# Case Study: A Minibinder on the Surface of a BTB Domain

## The starting design and how it sat

The target was a BTB domain-containing protein from Neoptera, and the sequence used may be one domain of it. BTB domains commonly mediate contacts between proteins.

Target sequence: MLAISKTMDTGDDHFSLKWNNFRSSLTEGFHDFLQEEMMVDVTLAAEGKFLQAHKLVLSVCSPYFKNLFNVNPCKHPIVILKDVSHNELSYVLQFMYKGEVGVKHEELPSFLKLADTLKLKGLAGVKVEVSYIQNFSYFWWNMQNTHINFHLFSE

The binder was a minibinder of 79 residues.

Starting binder sequence: MSEKEKKFLKEAREAYLENSEVLKERGADEIEEVYMNQDEDGNGVLELKFKDGPIFIALNKNIGVKERKKISIKEFFKD

Co-folded model of the target and the binder:
Amino acid sequence: MLAISKTMDTGDDHFSLKWNNFRSSLTEGFHDFLQEEMMVDVTLAAEGKFLQAHKLVLSVCSPYFKNLFNVNPCKHPIVILKDVSHNELSYVLQFMYKGEVGVKHEELPSFLKLADTLKLKGLAGVKVEVSYIQNFSYFWWNMQNTHINFHLFSE
Amino acid sequence: MSEKEKKFLKEAREAYLENSEVLKERGADEIEEVYMNQDEDGNGVLELKFKDGPIFIALNKNIGVKERKKISIKEFFKD
Repeated sequence: MLAISKTMDTGDDHFSLKWNNFRSSLTEGFHDFLQEEMMVDVTLAAEGKFLQAHKLVLSVCSPYFKNLFNVNPCKHPIVILKDVSHNELSYVLQFMYKGEVGVKHEELPSFLKLADTLKLKGLAGVKVEVSYIQNFSYFWWNMQNTHINFHLFSE
Repeated sequence: MSEKEKKFLKEAREAYLENSEVLKERGADEIEEVYMNQDEDGNGVLELKFKDGPIFIALNKNIGVKERKKISIKEFFKD
């Protein structure tokens, strides 16, 4: 939806045009391009498997990647991260593109360690207390030091 | 070469070999040059230059490299 308003200034009338939901529309588009592998310009490798991504998104969300790409400019780099699982890398990409990710509780400590290594905005330096919820339970955990909500699901 | 650098090269070689089959599928067949560097935070980065572009192998470990330096291909594959 478009919002239109009129602003008077000292010289001339002008109009302000505002795209409502601009940010969500844009981020949904980035995620769609990720899923369709459109305009991808970096390949991440782990455990002999590839993930495609966009250097811009990685750089905005991670100072680690920003520094890597600035020091080593390249049209389509391949980046191998040692000691990182394919699953953990997939969680990182989901978080960067969607702002949220569901992580199995047994994988959460290693994922958070990776987030620290990558200086992932919104996660680096965050500590999470994880408690086991027996069978058939789902619950929500909030990290109170930031505006981050972790959603823990178990069966 | 320092012990940290030797350890970094060994770990980088292992990461390269672990992914070598998929790299060949993407056209990364022959390494032309190898460089060792570190990022602004001191994390070691190995650059493997291929005809079609570079591959970066990154570790979250300080290796003490002050400036980007070339590593011979023979040295990279040496055990």

Structures and outcomes alike were computed, not measured: a model predicted each interface and judged binding from it. Whether any of these designs really binds is unknown.

In the starting model, two parts of the binder carried most of the contact. The first was helix 1. Its Glu14 formed a salt bridge with target Lys82, Asn19 hydrogen-bonded to the backbone of target Gly48 and lay against target Ile80, Val22 touched target Gly48 and Phe50, and Leu23 rested on target Ile78. The second was strand 3, binder residues 54 to 59, which ran beside the target strand containing Ile78 and Ile80. Binder Phe56 and Ala58 made backbone-to-backbone hydrogen bonds there, while the Phe56 side chain met target Leu68, Asn72 and Pro77. At the edge, binder Asp41 formed a salt bridge with target Lys119.

Each trial below was built on the incumbent, the best design so far, and compared with it.

## Trial 1: Met1Pro

This replacement at the binder's first residue left predicted binding unchanged, and the incumbent stayed. Neither Met1 nor Pro1 made a steady contact with the target, which probably explains the result. The one new contact lay elsewhere, where binder Ala15 came to rest on target Lys82.

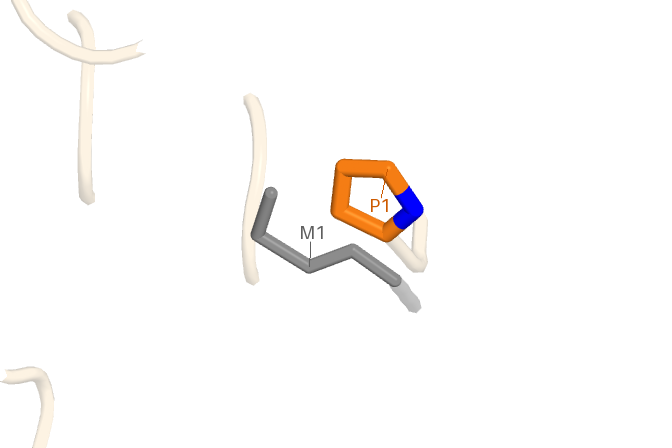
Close-up of Met1Pro, with the old side chain in gray and the new one in orange; no target residue, which would be blue, is close enough to be drawn. Dashes in these pictures mark polar contacts in a single prediction; the text goes by what most predictions agree on, which may be fewer bonds.

## Trial 2: Leu23Tyr + Ile55Phe + Asn60Thr

With one replacement on helix 1, one on strand 3 and one in the loop after it, the variant was predicted to bind about as well as the incumbent, which was kept. Tyr23 touched target Ile80 where Leu23 had touched Ile78. Phe55 kept Ile78 but lost Ile80, and Thr60 kept its packing on target Thr117 without the hydrogen bond. Binder Arg26 moved from target Phe50 to His76. Gains may have offset losses, though the three effects cannot be separated.

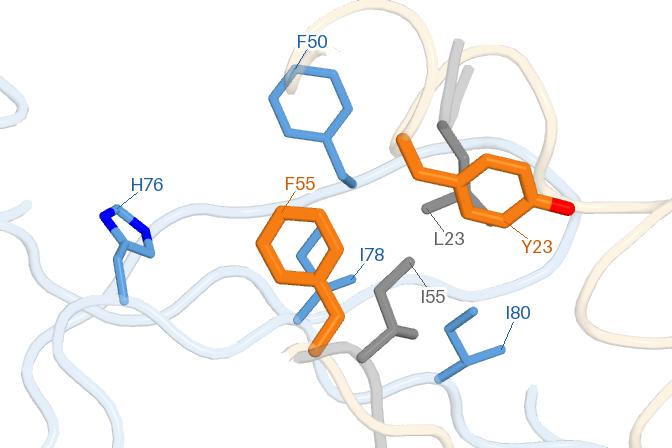
Close-up of Leu23Tyr and Ile55Phe, with target Phe50, His76, Ile78 and Ile80.

## Trial 3: Phe56Asn

Predicted binding was greatly reduced by this single replacement in the middle of strand 3, so the incumbent stayed. Phe56 had filled the space beside target Leu68, Asn72 and Pro77. The model could not place the variant reliably, so no contacts can be assigned to Asn56. A likely reason for the loss is that a small, polar side chain is a poor substitute for a large aromatic one beside leucine and proline.

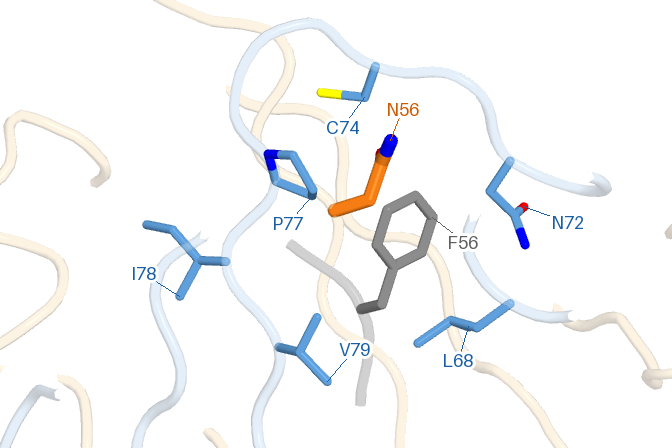
Close-up of Phe56Asn, with the variant laid onto the earlier design's pose, near target Leu68, Asn72, Cys74, Pro77, Ile78 and Val79.

## Trial 4: Glu18Arg + Phe56Met

The pair was predicted to weaken binding, and the incumbent was retained. Glu18, on helix 1, had made only marginal contact with target Glu47 and Gly48, whereas Phe56 was central to the interface. Met56 is still hydrophobic but lacks the aromatic ring, which may have cost some packing. Arg18 changed the charge on the helix at the same time, and without a dependable pose the two effects cannot be told apart.

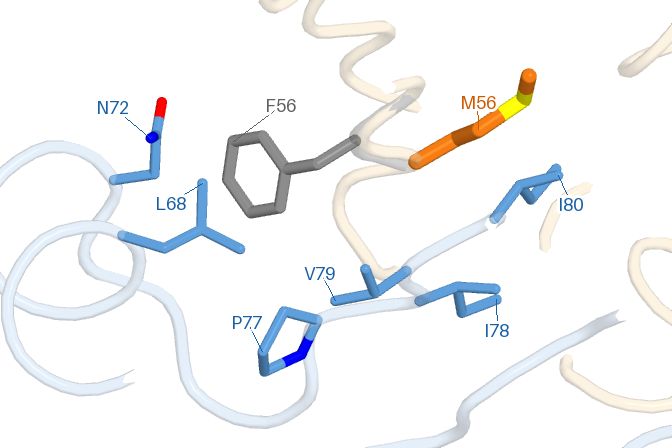
Close-up of Phe56Met, with target Leu68, Asn72, Pro77, Ile78, Val79 and Ile80.

## Trial 5: Glu14Asp + Ile55Leu + Phe56Tyr

This variant was expected to bind more weakly than the incumbent, which went forward unchanged. Asp14 kept the negative charge that had paired with target Lys82, but on a shorter side chain. Leu55 kept the hydrophobic character of a residue that had rested on target Ile78 and Ile80, and Tyr56 kept an aromatic ring. Each replacement was mild on paper. With no trustworthy pose, the contacts do not show which one was responsible.

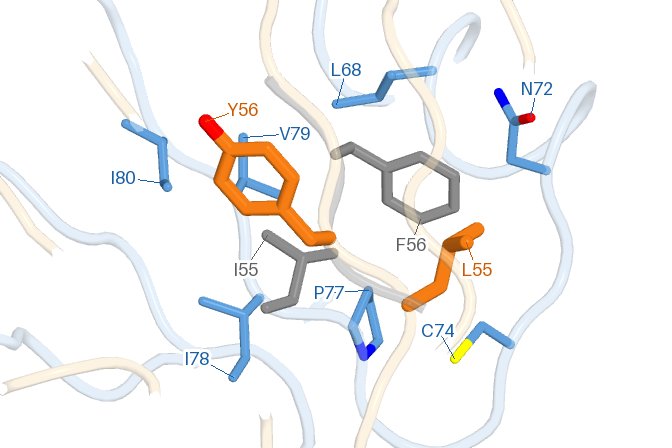
Close-up of Ile55Leu and Phe56Tyr, with the variant laid onto the earlier design's pose, near target Leu68, Asn72, Cys74, Pro77, Ile78, Val79 and Ile80.

## Trial 6: Asn19Tyr + Pro54Ile + Lys61Met

Together these replacements were predicted to strengthen binding by a large margin, and the variant became the new incumbent. On helix 1, Asn19 had touched only target Gly48 and Ile80. Tyr19 packed against target Ala45, Gly48, Phe50 and Ile80, and hydrogen-bonded to the backbone of target Ala46, Glu47 and Gly48. At the start of strand 3, Ile54 kept Pro54's contact with target Cys74, added Asn72 and gained a backbone-to-backbone hydrogen bond with Ile78. Residue 61 made no steady contact before or after.

Tyrosine's larger aromatic surface and polar hydroxyl plausibly account for the wider contact at position 19. Even so, the three replacements were never tested separately, so the gain belongs to the set.

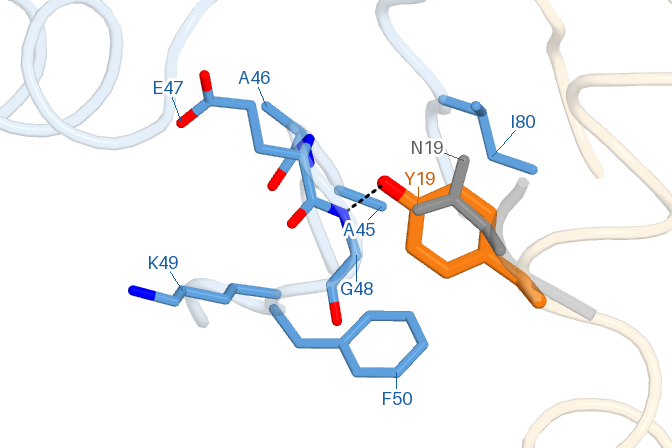
Close-up of Asn19Tyr, with target Ala45, Ala46, Glu47, Gly48, Lys49, Phe50 and Ile80.

## Trial 7: Phe56Asn

The replacement from trial 3, now made on the new incumbent, was again predicted to bind far more weakly and was not carried forward. This time the pose was clear. Asn56 kept its contacts with target Leu68 and Val79 and its backbone pairing with Ile78 and Ile80, but lost target Pro77. Binder Arg68 gained a hydrogen bond to target Asn72. The strand stayed in place, so the likelier cause is the loss of hydrophobic bulk from the side chain.

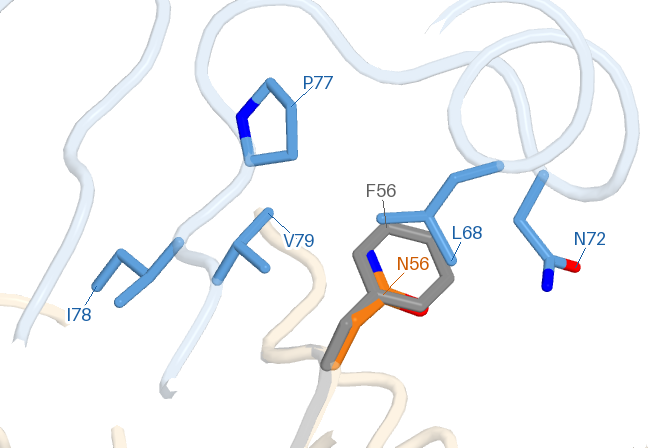
Close-up of Phe56Asn in the later design, with target Leu68, Asn72, Pro77, Ile78 and Val79.

## Trial 8: Ala58Val

Predicted binding did not change with this small enlargement on strand 3, and the incumbent held its place. Val58 kept the backbone pairing with target Ile80 and Lys82 and added packing on target Leu81. Elsewhere, binder Asp39 gained a hydrogen bond to target Tyr64, and binder Lys49 one to target Asn72. The contacts do not explain why these additions brought no predicted benefit.

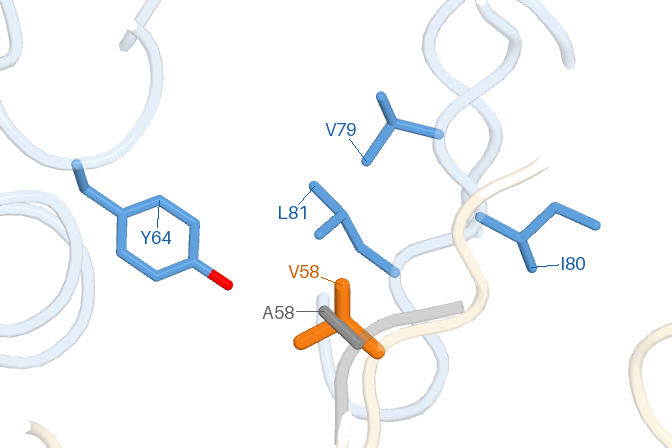
Close-up of Ala58Val, with target Tyr64, Val79, Ile80 and Leu81.

## Trial 9: Leu23Gly + Asp52Asn

This pair was predicted to weaken binding severely, and the incumbent stayed. Leu23, on helix 1, had rested on target Ile78, and Gly23 hardly reached it. Asp52, in a loop, had made only slight contact with target Cys74, and Asn52 made none that was steady. Tyr19 also lost its hydrogen bond to the backbone of target Ala46. Glycine has no side chain to cover a hydrophobic neighbor, so position 23 is the likelier source, though Asp52Asn was not tested alone.

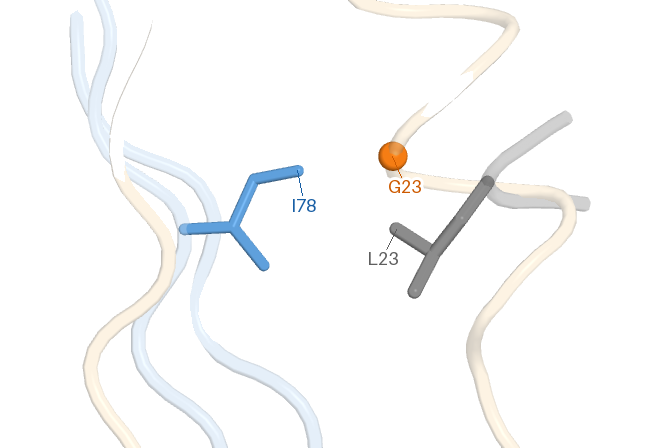
Close-up of Leu23Gly, with target Ile78.

## Trial 10: Ile54Gln

Replacing Ile54 alone was expected to reduce affinity, and the incumbent was kept. Gln54 held on to target Cys74 and the backbone pairing with target Ile78, but lost its packing on target Asn72. Because the backbone contact survived, the difference probably lies in the side chain, where a polar amide took the place of a hydrophobic group.

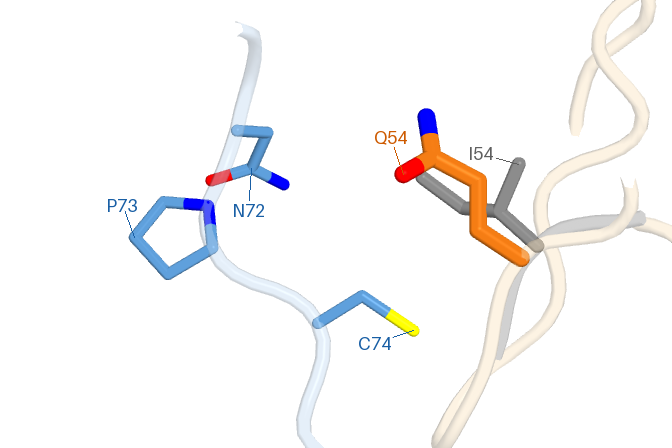
Close-up of Ile54Gln, with target Asn72, Pro73 and Cys74.

## Trial 11: Glu18Leu + Phe56Leu

The model rated this variant's binding level with the incumbent's, so nothing was carried forward. Leu18 packed on target Gly48, replacing Glu18's hydrogen bond to that residue's backbone. Leu56 kept target Leu68 and Val79 and the backbone pairing, and exchanged Pro77 for Asn72. Binder Glu40 also gained a salt bridge with target Lys119. Leucine's hydrophobic bulk may have made up for much of the lost ring, but a change at position 18 or elsewhere could have hidden a cost.

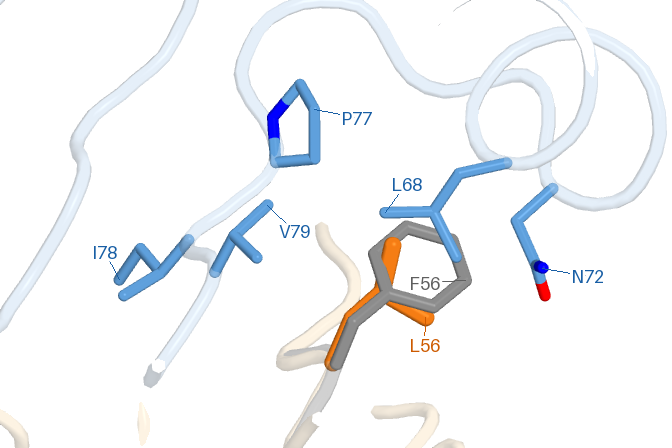
Close-up of Phe56Leu, with target Leu68, Asn72, Pro77, Ile78 and Val79.

## Trial 12: Glu47Lys + Phe56Gln

A large drop in predicted binding followed this pair of strand replacements, and the incumbent remained. Glu47, on strand 2, had hydrogen-bonded to target Asn72, and Phe56 had covered target Leu68, Pro77 and Val79. The variant had no reliable pose. Gln56 is polar, like the Asn56 of trials 3 and 7, and probably suited that hydrophobic surface poorly. The share due to reversing the charge at position 47 is unknown.

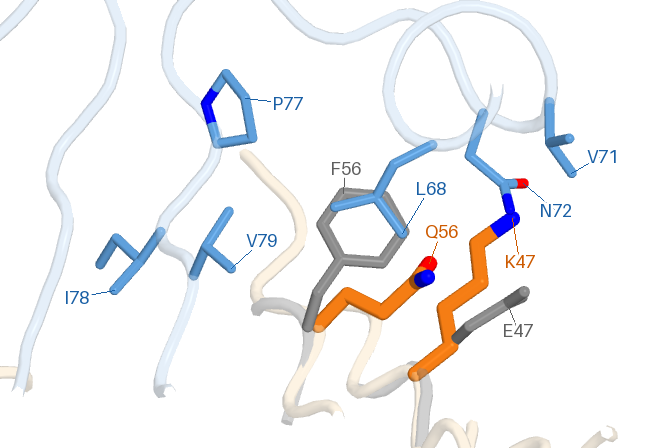
Close-up of Glu47Lys and Phe56Gln, with the variant laid onto the earlier design's pose, near target Leu68, Val71, Asn72, Pro77, Ile78 and Val79.

## Trial 13: Ile55Val + Glu67Lys

Predicted binding was unchanged, and the incumbent stayed. Val55, slightly smaller than Ile55, still packed on target Ile78 and Ile80. Residue 67, in a loop, had no steady contact with either side chain. The preserved contacts are consistent with the level result.

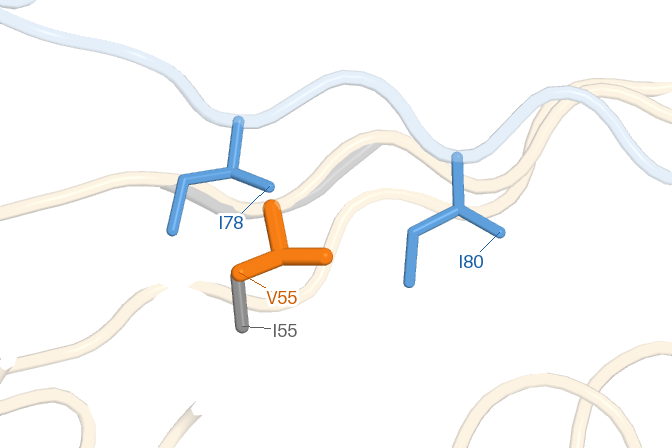
Close-up of Ile55Val, with target Ile78 and Ile80.

## Trial 14: Val22Lys

This single replacement on helix 1 was predicted to bind more tightly, and it became the new incumbent. Val22 had only packed on target Phe50. Lys22 kept that contact and added a hydrogen bond to the backbone of target Gly48. Lysine combines a long carbon chain with a charged, polar end, which plausibly let it serve both neighbors.

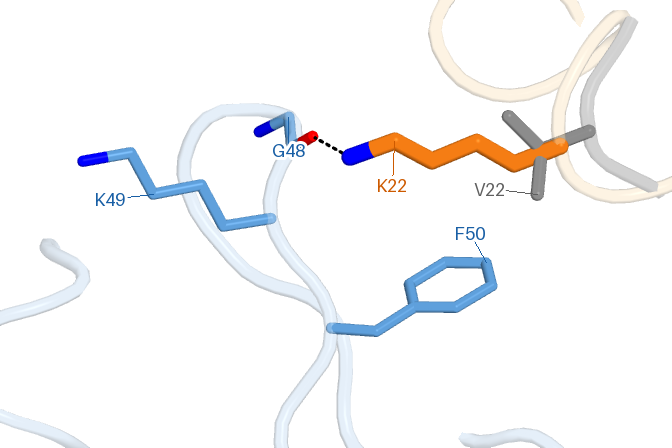
Close-up of Val22Lys, with target Gly48, Lys49 and Phe50.

## Trial 15: Ile55Thr + Ile57Glu

The two strand 3 replacements were predicted to weaken binding greatly, so the incumbent was retained. Ile55 had packed on target Ile78 and Ile80, and Ile57 on Ile80. Both newcomers are more polar, and Glu57 also brought a negative charge to a hydrophobic neighbor. That is a probable reason for the loss, but there was no dependable pose and no way to divide the cost.

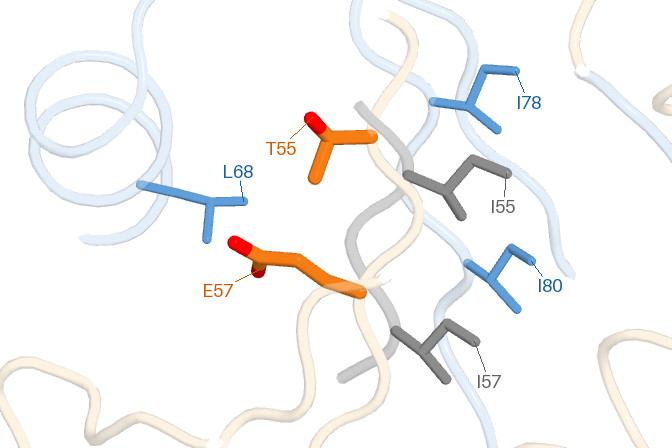
Close-up of Ile55Thr and Ile57Glu, with the variant laid onto the earlier design's pose, near target Leu68, Ile78 and Ile80.

## Trial 16: Glu18Asn + Ile55Lys + Leu59Arg

This triple replacement was expected to reduce affinity sharply, and the incumbent went forward as it was. Glu18 had hydrogen-bonded to the backbone of target Gly48, Ile55 had rested on target Ile78 and Ile80, and Leu59 had packed on target Lys82. Lys55 placed a charge in a hydrophobic setting, and Arg59 faced a residue of like charge. Either could have contributed, but the pose was unreliable and the effects were not separated.

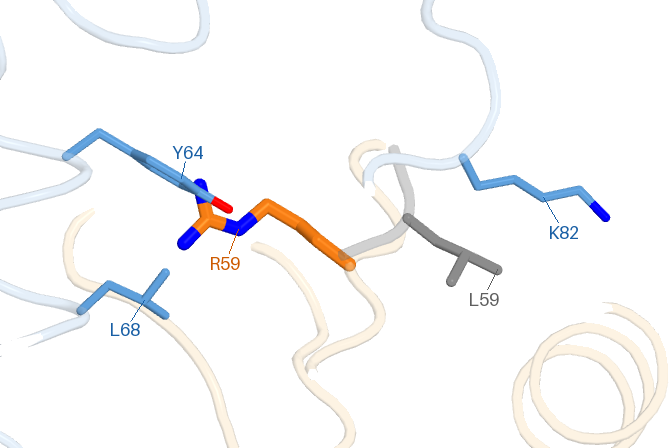
Close-up of Leu59Arg, with the variant laid onto the earlier design's pose, near target Tyr64, Leu68 and Lys82.

## Trial 17: Ile55Val + Arg68Met

Again the model saw no real difference in binding, and the incumbent stayed. Val55 kept both target isoleucines, Ile78 and Ile80, as it had in trial 13. In the loop near the binder's C-terminal end, Arg68 had made only a faint contact with target Asn72, and Met68 made no steady one. Little was lost at either position, in keeping with the result.

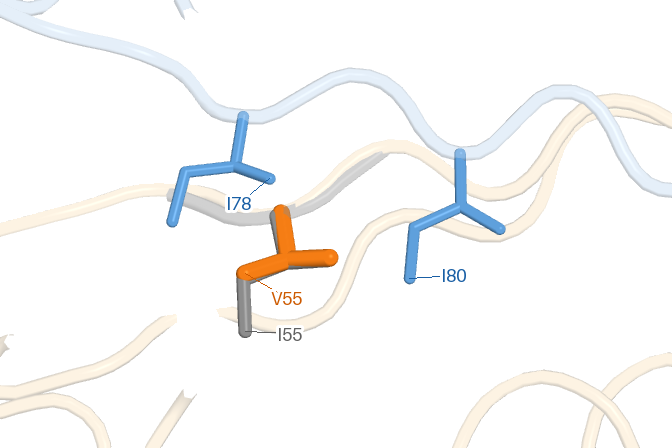
Close-up of Ile55Val in the later design, with target Ile78 and Ile80.

## Trial 18: Ile55Leu

Made alone, this replacement was predicted to weaken binding, and it was not adopted. Leu55 packed on target Ile78 and Ile80, just as Ile55 had. Isoleucine and leucine are equal in size and similarly hydrophobic, so the contacts do not explain the loss. The result does make Leu55 a possible contributor to the weaker binding predicted in trial 5.

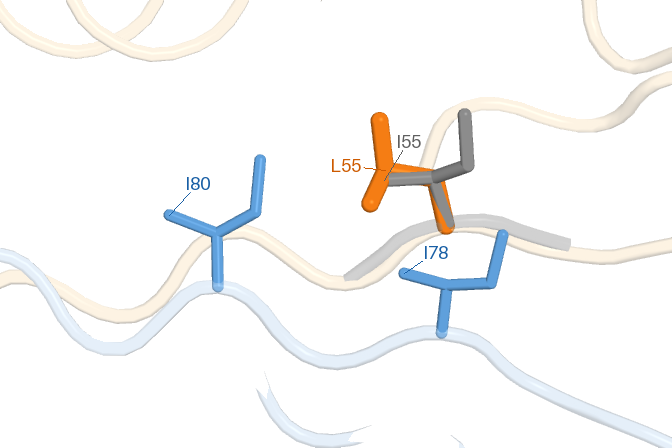
Close-up of Ile55Leu, with target Ile78 and Ile80.

## Trial 19: Asp39Ser + Phe56Tyr

The pair was predicted to improve binding, and it replaced the incumbent. On strand 1, Ser39 packed on target Tyr64 as Asp39 had. On strand 3, Tyr56 kept target Leu68, Pro77 and Val79 and the backbone pairing, and added hydrogen bonds to target Asn72 and to the backbone of Leu68. Binder Ala15 also packed on target Lys82, and the backbone of binder Asn60 hydrogen-bonded to target Asp83.

Tyrosine keeps the aromatic ring and adds a polar hydroxyl, a plausible source of the gain. Asp39Ser was not tested separately, so its share remains open.

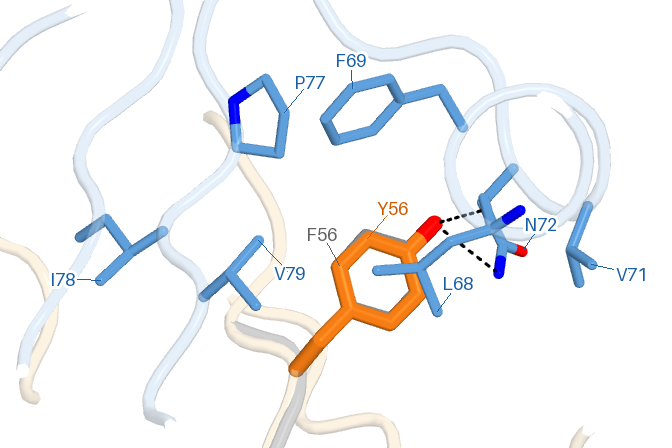
Close-up of Phe56Tyr, with target Leu68, Phe69, Val71, Asn72, Pro77, Ile78 and Val79.

## The final design

The variant from trial 19 was the overall best, predicted to bind far more tightly than the starting design. It carried Asn19Tyr + Val22Lys + Asp39Ser + Pro54Ile + Phe56Tyr + Lys61Met.

Final binder sequence: MSEKEKKFLKEAREAYLEYSEKLKERGADEIEEVYMNQSEDGNGVLELKFKDGIIYIALNMNIGVKERKKISIKEFFKD

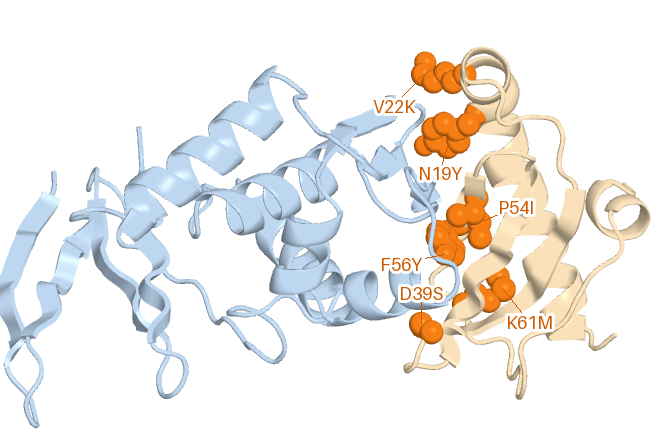
The whole final complex, with the target in pale blue, the binder in pale orange, and the side chains that differ from the start as orange spheres.

## What this target wants from a binder

The predictions favor a binder that pairs a strand with the target's Ile78–Ile80 strand and lays a helix across the surface around target Gly48, Phe50 and Ile80.

On the strand, position 56 mattered most clearly. It called for a large, mainly hydrophobic side chain. Tyrosine was in the best design, phenylalanine served well, and leucine held level in company with another change. Asparagine was strongly disfavored twice on its own, and glutamine fared badly in a pair. Tyrosine's own benefit is still uncertain, since it appeared once in a weaker combination and once in a stronger one.

Position 55 favored isoleucine, with valine tolerated in two pairs. Leucine alone was worse for reasons the contacts do not reveal, while threonine and lysine appeared only in combinations that fared far worse. Isoleucine was preferred to glutamine at position 54, although its advantage over the original proline was never isolated. At positions 57 and 59, the hydrophobic residues already present are the safer choice: the glutamate and arginine tried there came only in heavily weakened combinations.

On the helix, the predictions favor tyrosine at position 19, where it can reach both hydrophobic side chains and the target backbone, though its gain came with two other changes. Lysine at position 22 has firmer support, having been tested alone. Its packing on target Phe50 persisted in the final model, but its hydrogen bond to Gly48 did not. Position 23 needs a side chain that covers the target isoleucines. Leucine did so, tyrosine was tolerated in a combination, and glycine came with a large loss.

Around the rim, polar partners suit polar target residues. In the final model, binder Glu47, Tyr56 and Arg68 all hydrogen-bonded to target Asn72, and Asp41 kept its salt bridge with target Lys119. What to avoid above all is placing small, polar or charged side chains against the hydrophobic center formed by target Leu68, Pro77, Ile78, Val79 and Ile80.